# Reshaping a minibinder for a bacterial VOC domain protein

The surface this binder covers is made largely of loops, with a short stretch of helix and a few strand residues among them. It belongs to a bacterial VOC domain-containing protein, and it mixes charged side chains, exposed backbone and small hydrophobic patches.

Target sequence: MKQSIIHIALVVRDYDEAIDFYVNKLHFELIEDTYQPDQDKRWVVVSPPGSNGVALLLARASNEEQQQVVGNQTAGRVFLFLSTDDFWRDYERMVKDGIHFVREPKEQDYGTVAVFEDLYGNLWDLLQLHPDHPMAGR

The binder is a 79-residue miniprotein that meets this surface with its second and third helices.

Starting binder: GEEEGELGEGEEEEAQERLEAFAAPFIEALEAQTPENAVEAFIDLRLEIADSGVLTALQYDELRQRLLAIRKEVFKRAQ

In silico complex, binder last:
């Protein structure tokens, strides 16, 4: 049996502001942006650069309950973990591009990590795992 | 050095007072929101704070968590 996770949903206030942040500030790739007239929604998928793994599905909040999820995917905990092949290259570029880091770089036994926030305040780890880590290379 | 150790507690209290004075109008602005507007206000106020450059990363993370908790409390008033 072979299974994988292909998308993780991110609840957004607006498709275009979220695309601008993820594509133009984080340098994610826009994989798809397709209007679905039956539901009056867009199927928007963005992916980290160089990744063939899990991508983000941008899901516009369409009611008050969903709006409360915007910027609050995980109740203030880290939402996702962005692995990099060169931590300081990407960290320094992100700072220069205006990405706000809420926790500065720290060396840990598993690797180098910092925490940044997206446009809504959802938290992400930026991390470079040590090569011997079980998740390294994924 | 040693002088930093002697002044650390008093300086920490003054820094905390300046943080609270800086934070107060943002906290009050968010607390005054309706449940319908709280998410928008949280996004806008948080970005204004981040863009100000006033806070250290640790101070910002602390204030951000307080603002998120306030947003949740404002929403509960609609429940």
């Amino acid at each position: 049996m072979k299974q994988s996770i292909i998308h993780i949903a991110l609840v957004v206030r607006d498709y275009d502001e979220a695309i601008d942040f993820y594509v133009n500030k984080l340098h994610f790739e826009l994989i798809e942006d397709t209007y679905q007239p039956d539901q009056d929604k867009r199927w928007v998928v963005v992916s980290p650069p160089g990744s063939n793994g899990v991508a983000l599905l941008l899901a516009r909040a369409s009611n008050e309950e969903q709006q409360q999820v915007v910027g609050n995917q995980t109740a203030g905990r880290v939402f996702l973990f962005l692995s990099t092949d060169d931590f300081w290259r990407d960290y320094e570029r992100m700072v220069k591009d205006g990405i706000h880091f809420v926790r500065e770089p720290k060396e840990q036994d598993y690797g180098t990590v910092a925490v940044f926030e997206d446009l809504y305040g959802n938290l992400w780890d930026l991390l470079q795992l040590h090569p011997d880590h079980p998740m390294a290379g994924r | 050095g040693e002088e930093e150790g002697e002044l650390g507690e008093g300086e920490e209290e003054e820094a905390q007072e300046r943080l609270e004075a800086f934070a107060a109008p943002f906290i009050e602005a968010l607390e005054a929101q309706t449940p319908e507007n709280a998410v928008e206000a949280f996004i806008d106020l948080r970005l204004e704070i981040a863009d100000s450059g006033v806070l250290t990363a640790l101070q910002y993370d602390e204030l951000r968590q307080r603002l998120l908790a306030i947003r949740k409390e404002v929403f509960k008033r609609a429940q």

All the structures and outcomes described here are computed, and none is measured in an experiment. Each step makes one or more substitutions in the parent, meaning the best design so far, and is judged against it.

## 1. Y60→L/D61→I

Q: What happens when Y60→L/D61→I puts aliphatic side chains at adjacent positions on helix 3?

A: Predicted affinity decreases sharply, and the parent stays. In the parent, binder Y60 rests against target H100, V102 and E117 and hydrogen-bonds to E117, while binder D61 forms a salt bridge with target R103. Neither new side chain can make those polar bonds, and the variant cannot be placed reliably on the target. Either substitution, or both, could be responsible.

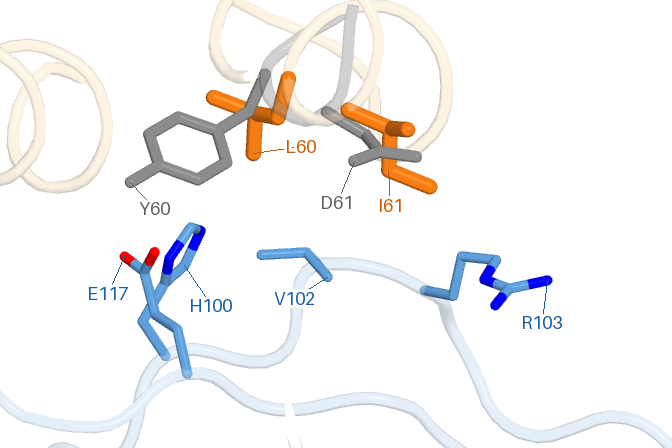
Y60→L/D61→I near target H100, V102, R103 and E117, with old side chains in gray, new ones in orange and target residues in blue. Throughout, dashed lines are the polar contacts of just the one model drawn; the text follows the consensus of the predictions, so the two can differ.

## 2. V39→K

Q: How does a positive charge on helix 2 fare with V39→K?

A: Predicted binding is weaker, so valine stays. Binder V39 sits against target Q68 and V70, whereas lysine keeps V70 and trades Q68 for Q67. A compact hydrophobic residue probably suits this spot better than a long, charged one.

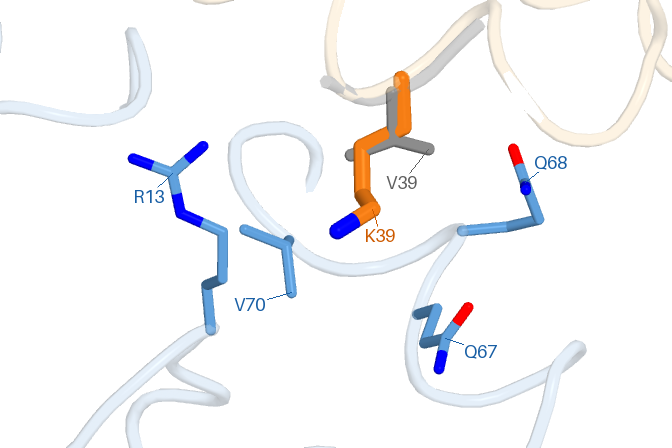
V39→K beside target R13, Q67, Q68 and V70.

## 3. L68→M

Q: What does the more flexible side chain of L68→M do on helix 3?

A: Predicted affinity is essentially unchanged, and the parent is kept. Leucine and methionine both lie against N72 in a target loop. Elsewhere, binder R64 gains a salt bridge with target E117, with no evident net benefit.

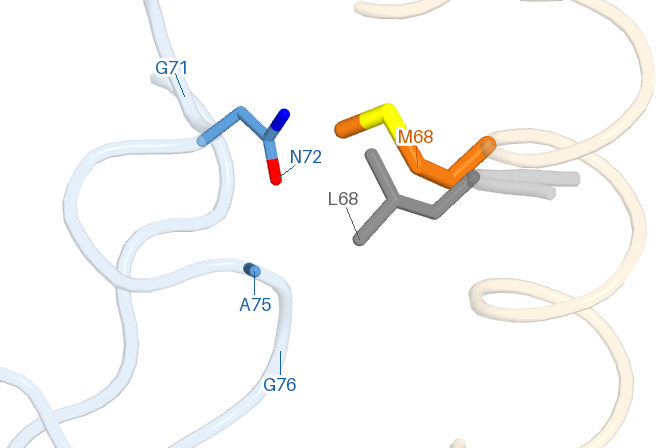
L68→M with target G71, N72, A75 and G76.

## 4. V39→L

Q: What if binder position 39 grows but stays hydrophobic, with V39→L?

A: Predicted affinity decreases, and the substitution is dropped. Leucine keeps target V70 but touches R13 in place of Q68, while binder R71 gains a hydrogen bond to the backbone of target Q67. Both lysine and leucine lose the Q68 contact, which suggests that valine's short, branched shape matters here.

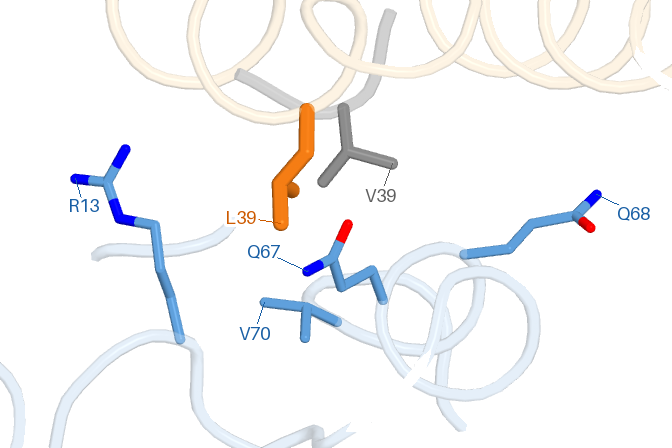
V39→L among target R13, Q67, Q68 and V70.

## 5. R64→F

Q: How does R64→F, an aromatic ring in place of a charge on helix 3, affect the design?

A: Predicted binding is much weaker, so arginine stays. Binder R64 lies against L123 on a target strand. Phenylalanine loses that contact and only grazes target G76 and G121. The rigid ring may be unable to follow arginine's path, and it also removes a positive charge near target E117.

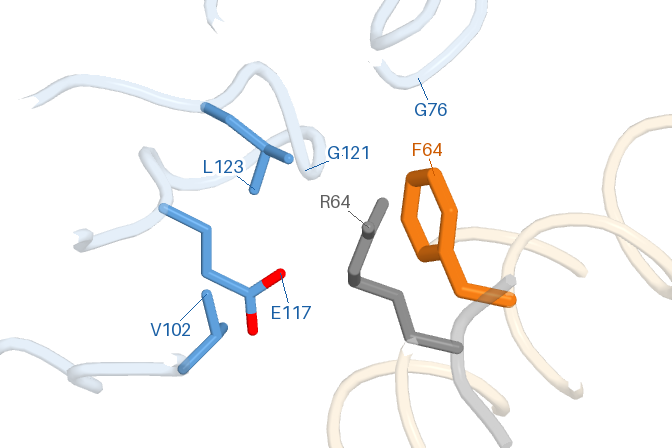
R64→F with target G76, V102, E117, G121 and L123.

## 6. I43→M

Q: What comes of removing a side-chain branch on helix 2 with I43→M?

A: The variant has weaker predicted binding and is set aside. Both residues contact target R13 and Y120, but their neighbors change: binder E40 now rests on R13, and binder R46 loses its contact with Y120. The stiffer isoleucine may help organize the packing around that tyrosine.

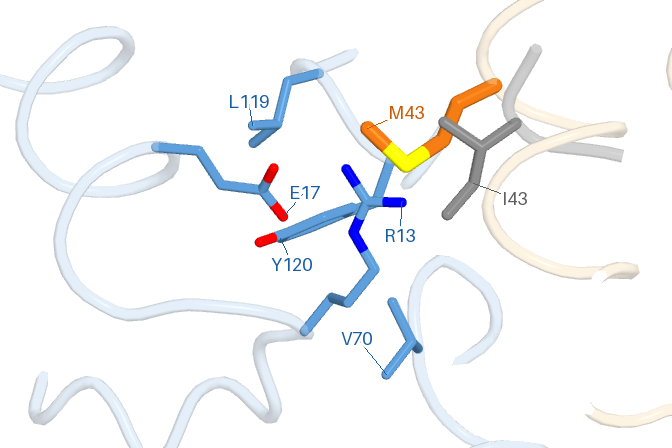
I43→M near target R13, V70, L119 and Y120.

## 7. E40→D/I70→V

Q: What follows when E40→D/I70→V shortens a side chain on each of helices 2 and 3?

A: Predicted affinity increases, and this variant becomes the parent. Binder E40 only brushes target R13, whereas D40 forms a salt bridge with it. The shorter acid plausibly holds its charge in a better place. Binder position 70 has no consistent target contact before or after, which makes the salt bridge the likelier explanation, though neither substitution is tested alone.

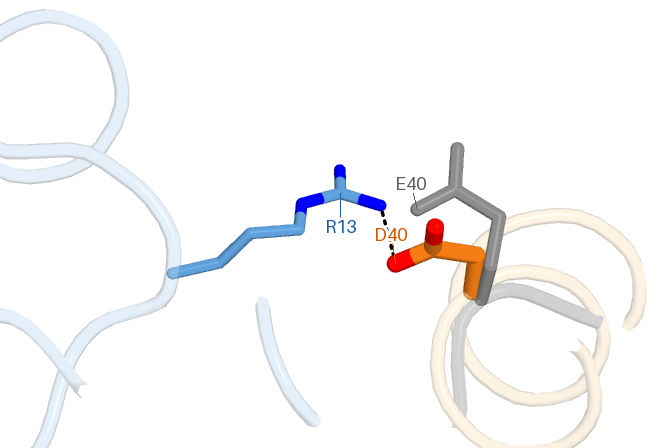
E40→D beside target R13.

## 8. R46→E

Q: How does the interface respond to R46→E, a charge reversal on helix 2?

A: Predicted affinity decreases steeply, and R46 is retained. This binder arginine nestles against target E117, Y120 and G121, forms a salt bridge with E117 and hydrogen-bonds to the backbone of L119. With glutamate, no dependable bound arrangement emerges. It cannot donate that hydrogen bond and would probably repel E117.

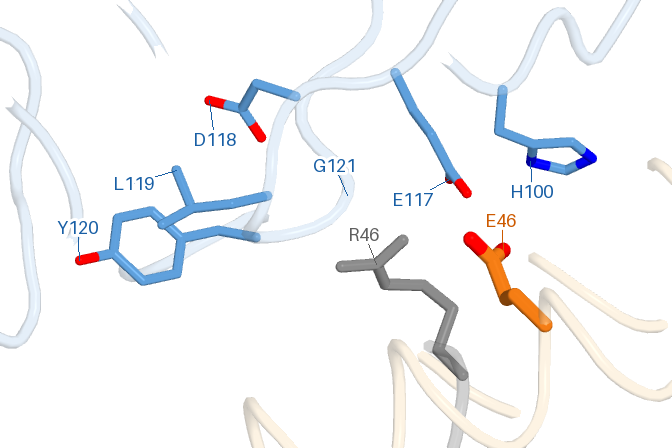
R46→E with target H100 and the stretch from E117 to G121.

## 9. R46→D

Q: What does a shorter acid do at the same position, with R46→D?

A: Predicted binding is far weaker, leaving the parent in place. Aspartate loses arginine's interactions and puts a negative charge close to target E117. The binder shifts, possibly in response to that repulsion. Its V39 moves from target Q68 to Y120, its I43 moves from R13 to L119, and its L47 replaces A50 against target H100.

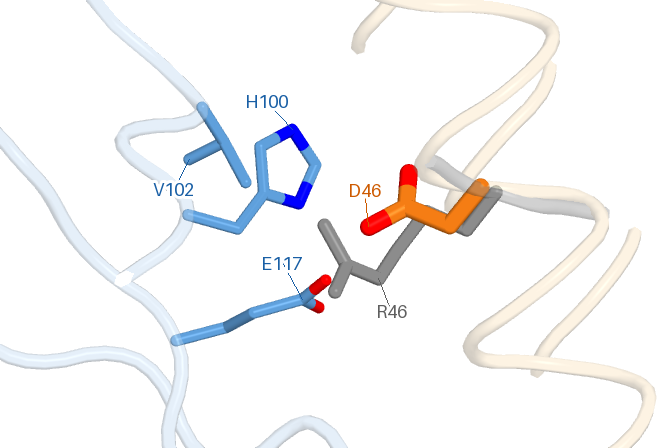
R46→D near target H100, V102 and E117, with the old binder laid onto the new pose.

## 10. R46→Q

Q: How does a neutral, polar residue compare, with R46→Q?

A: There is a large decrease in predicted affinity, so arginine stays. The variant has no well-defined position on the target. Glutamine brings no negative charge, so repulsion alone cannot explain the results at this site. Arginine's positive charge and its reach to target E117 and the L119 backbone appear to be what count.

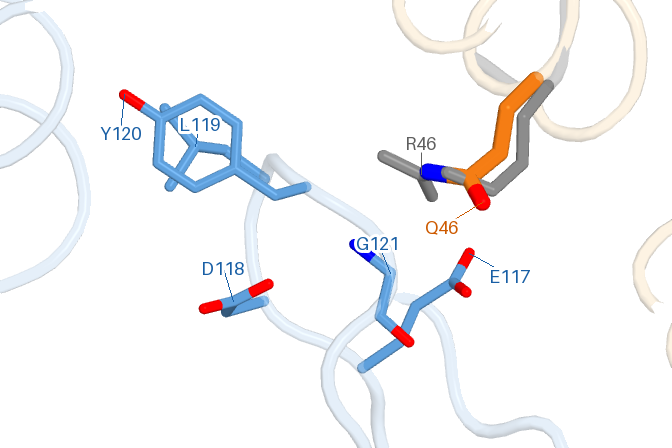
R46→Q alongside target E117, D118, L119, Y120 and G121.

## 11. R64→E

Q: What is the effect of reversing a charge on helix 3 with R64→E?

A: Predicted binding becomes much weaker, and the variant is discarded. Where binder R64 rests on target L123, glutamate leaves the whole placement uncertain. An acid near target E117 may be unfavorable, but neutral phenylalanine also does poorly, pointing to the loss of arginine itself.

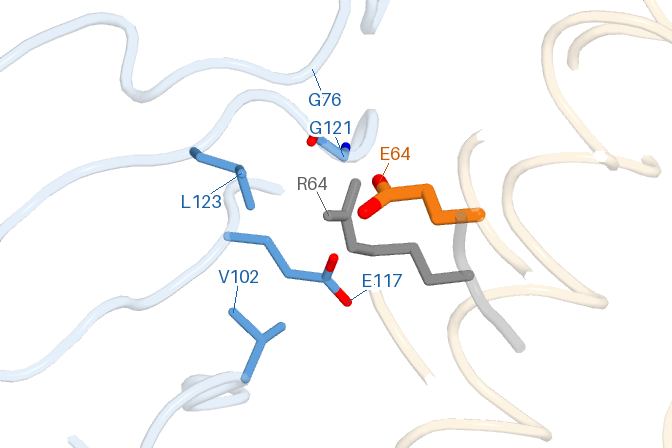
R64→E near target V102, E117, G121 and L123.

## 12. L68→M

Q: What does L68→M do now that the parent carries D40 and V70?

A: Predicted binding is stronger, and M68 is carried forward. Methionine contacts target N72 just as leucine does, so the contacts do not explain the gain. The same substitution is neutral in step 3, so its effect may depend on the surrounding sequence or reflect variation between predictions.

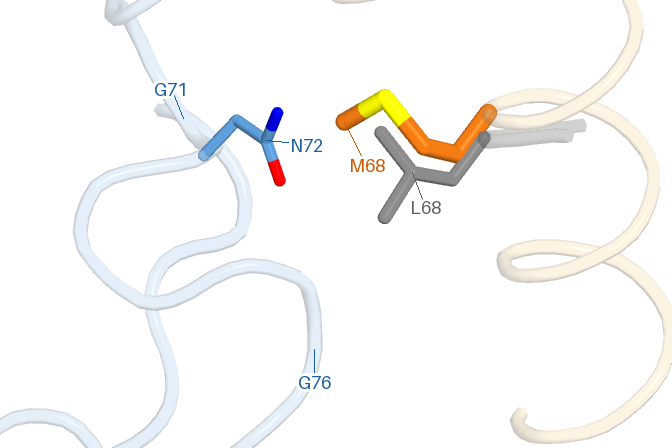
L68→M beside target G71, N72 and G76.

## 13. A57→I

Q: What happens when A57→I adds hydrophobic bulk to helix 3?

A: Predicted affinity increases, making this the new parent. Alanine touches V102 and E104 in a target loop, and isoleucine keeps both while also reaching F101 and R103. The larger side chain probably covers surface that alanine leaves exposed. Other new contacts may contribute: binder D44 forms a salt bridge with target R13, and binder R64 meets target V102.

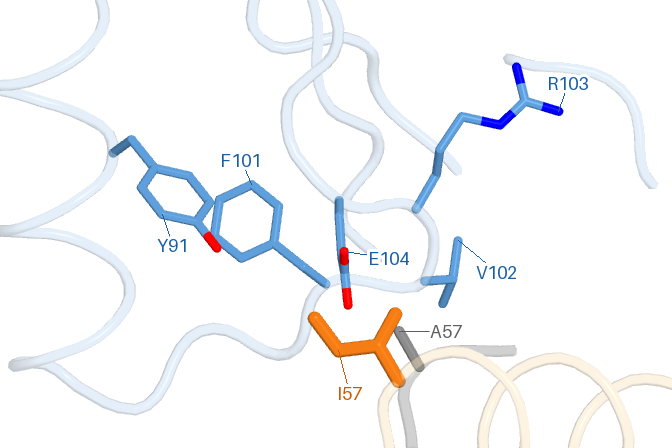
A57→I with target Y91, F101, V102, R103 and E104.

## 14. I57→V

Q: How does trimming that side chain by one carbon, I57→V, play out?

A: Predicted binding is about the same, and the parent keeps isoleucine. Valine gives up target F101 but still covers V102, R103 and E104. The F101 contact therefore seems dispensable as long as a branched residue lies along the rest of the loop.

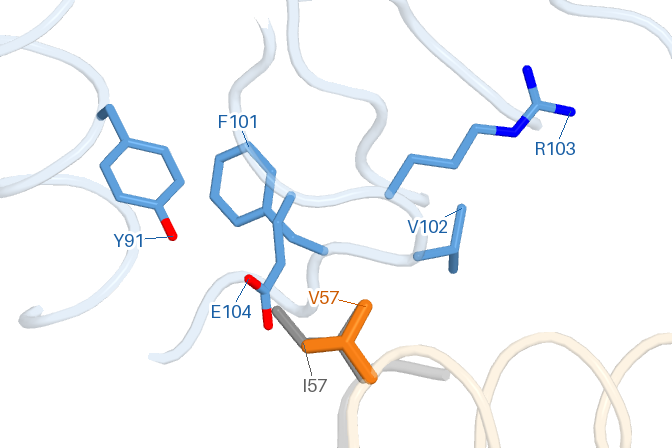
I57→V near target Y91 and the stretch from F101 to E104.

## 15. K72→Q

Q: What results from removing a positive charge on helix 3 with K72→Q?

A: Predicted affinity holds steady, and the substitution is not adopted. Lysine and glutamine each make only glancing contact with the target's N72. This binder position appears too peripheral for the swap to matter.

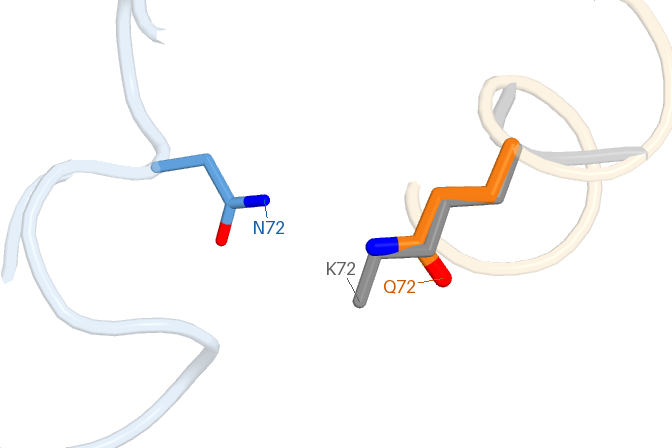
Binder K72→Q beside target N72.

## 16. R64→F

Q: How does R64→F fare in the current parent, with I57 and M68 on the same helix?

A: Predicted affinity decreases greatly, and R64 remains. The binder's arginine now spans target V102 and L123, while the phenylalanine variant finds no convincing placement. Together with step 5, this suggests that hydrophobic bulk cannot replace a long, flexible, positively charged side chain here.

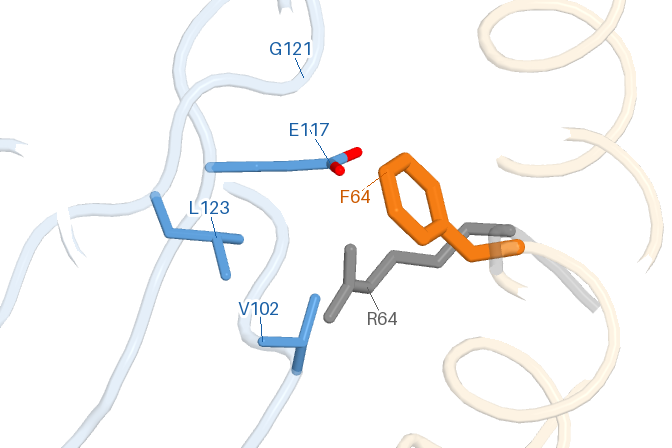
R64→F near target V102, E117, G121 and L123, with the variant laid onto the parent's pose.

## 17. D44→M/F75→L

Q: What happens when D44→M/F75→L replaces an acid on helix 2 and a ring on helix 3?

A: There is no appreciable change in predicted binding, so the parent stays. Binder M44 loses the salt bridge to target R13 and makes no lasting contact of its own. Binder L75 meets target Q68 as phenylalanine does, although binder V39 loses touch with Q68. The D44 bridge may be expendable because D40 already pairs with R13, but the substitutions could also offset each other.

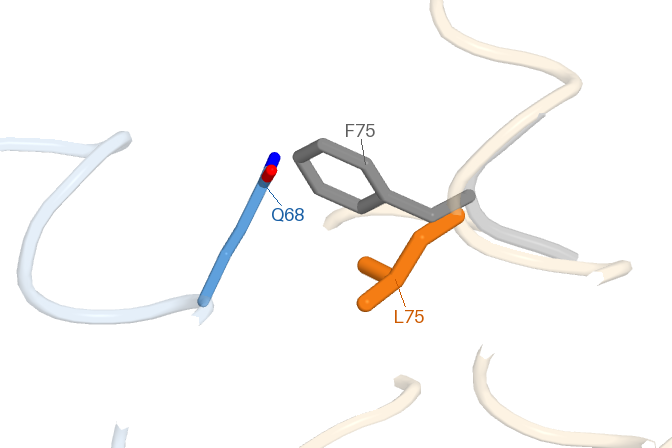
F75→L beside target Q68.

## 18. F75→V

Q: What does F75→V, a still smaller side chain, do by itself?

A: Predicted affinity stays level, and the parent keeps F75. Valine still reaches Q68 on the target's helix, so this contact does not seem to require an aromatic ring.

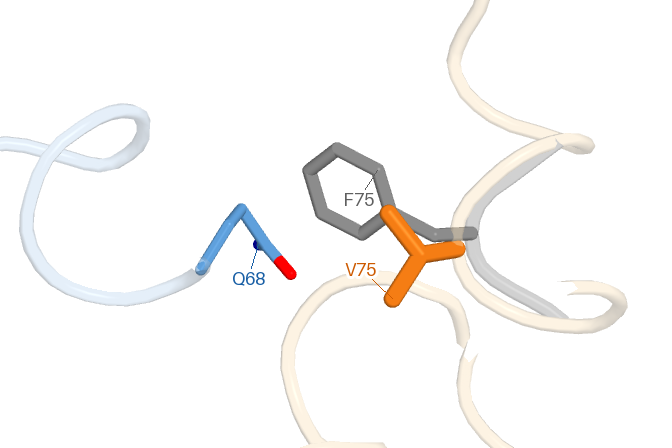
F75→V next to target Q68.

## What this target wants from a binder

The best design comes from step 13 and carries E40→D/A57→I/L68→M/I70→V. Its predicted binding is much stronger than that of the starting binder, and its interface is modelled with confidence.

Final binder: GEEEGELGEGEEEEAQERLEAFAAPFIEALEAQTPENAVDAFIDLRLEIADSGVLTILQYDELRQRLMAVRKEVFKRAQ

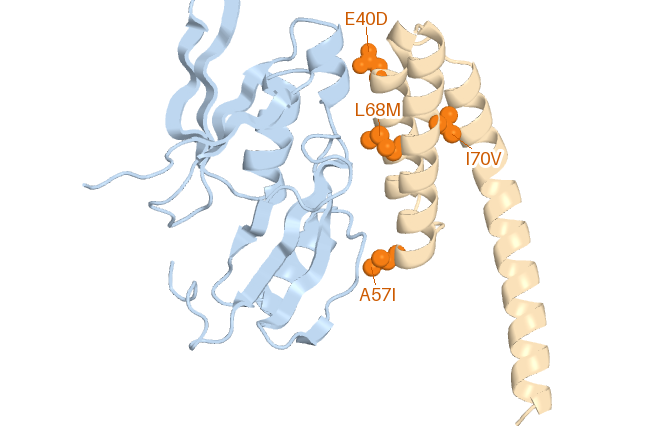
The final complex, with the target in pale blue, the binder in pale orange and side chains that differ from the start as orange spheres.

Above all, the predictions favor arginine at binder positions 46 and 64. R46 pairs with target E117 and bonds to the L119 backbone, while R64 lies across target V102 and L123. Binder Y60, which hydrogen-bonds to E117, and its neighbor D61 are also worth keeping, though they are tested only together.

Around this center, shape appears to matter. The predictions prefer branched hydrophobic residues on the binder: valine at 39 against target Q68 and V70, isoleucine at 43 against R13 and Y120, and isoleucine or valine at 57 along the V102 loop. Aspartate at 40, facing target R13, is favored in combination with valine at 70, and methionine at 68 helps in that background. Binder positions 44, 72 and 75 tolerate the substitutions tried.

The changes to avoid, according to the predictions, are an acid or glutamine at 46, glutamate or phenylalanine at 64, aliphatic residues at 60 and 61 together, and longer side chains at 39 or 43.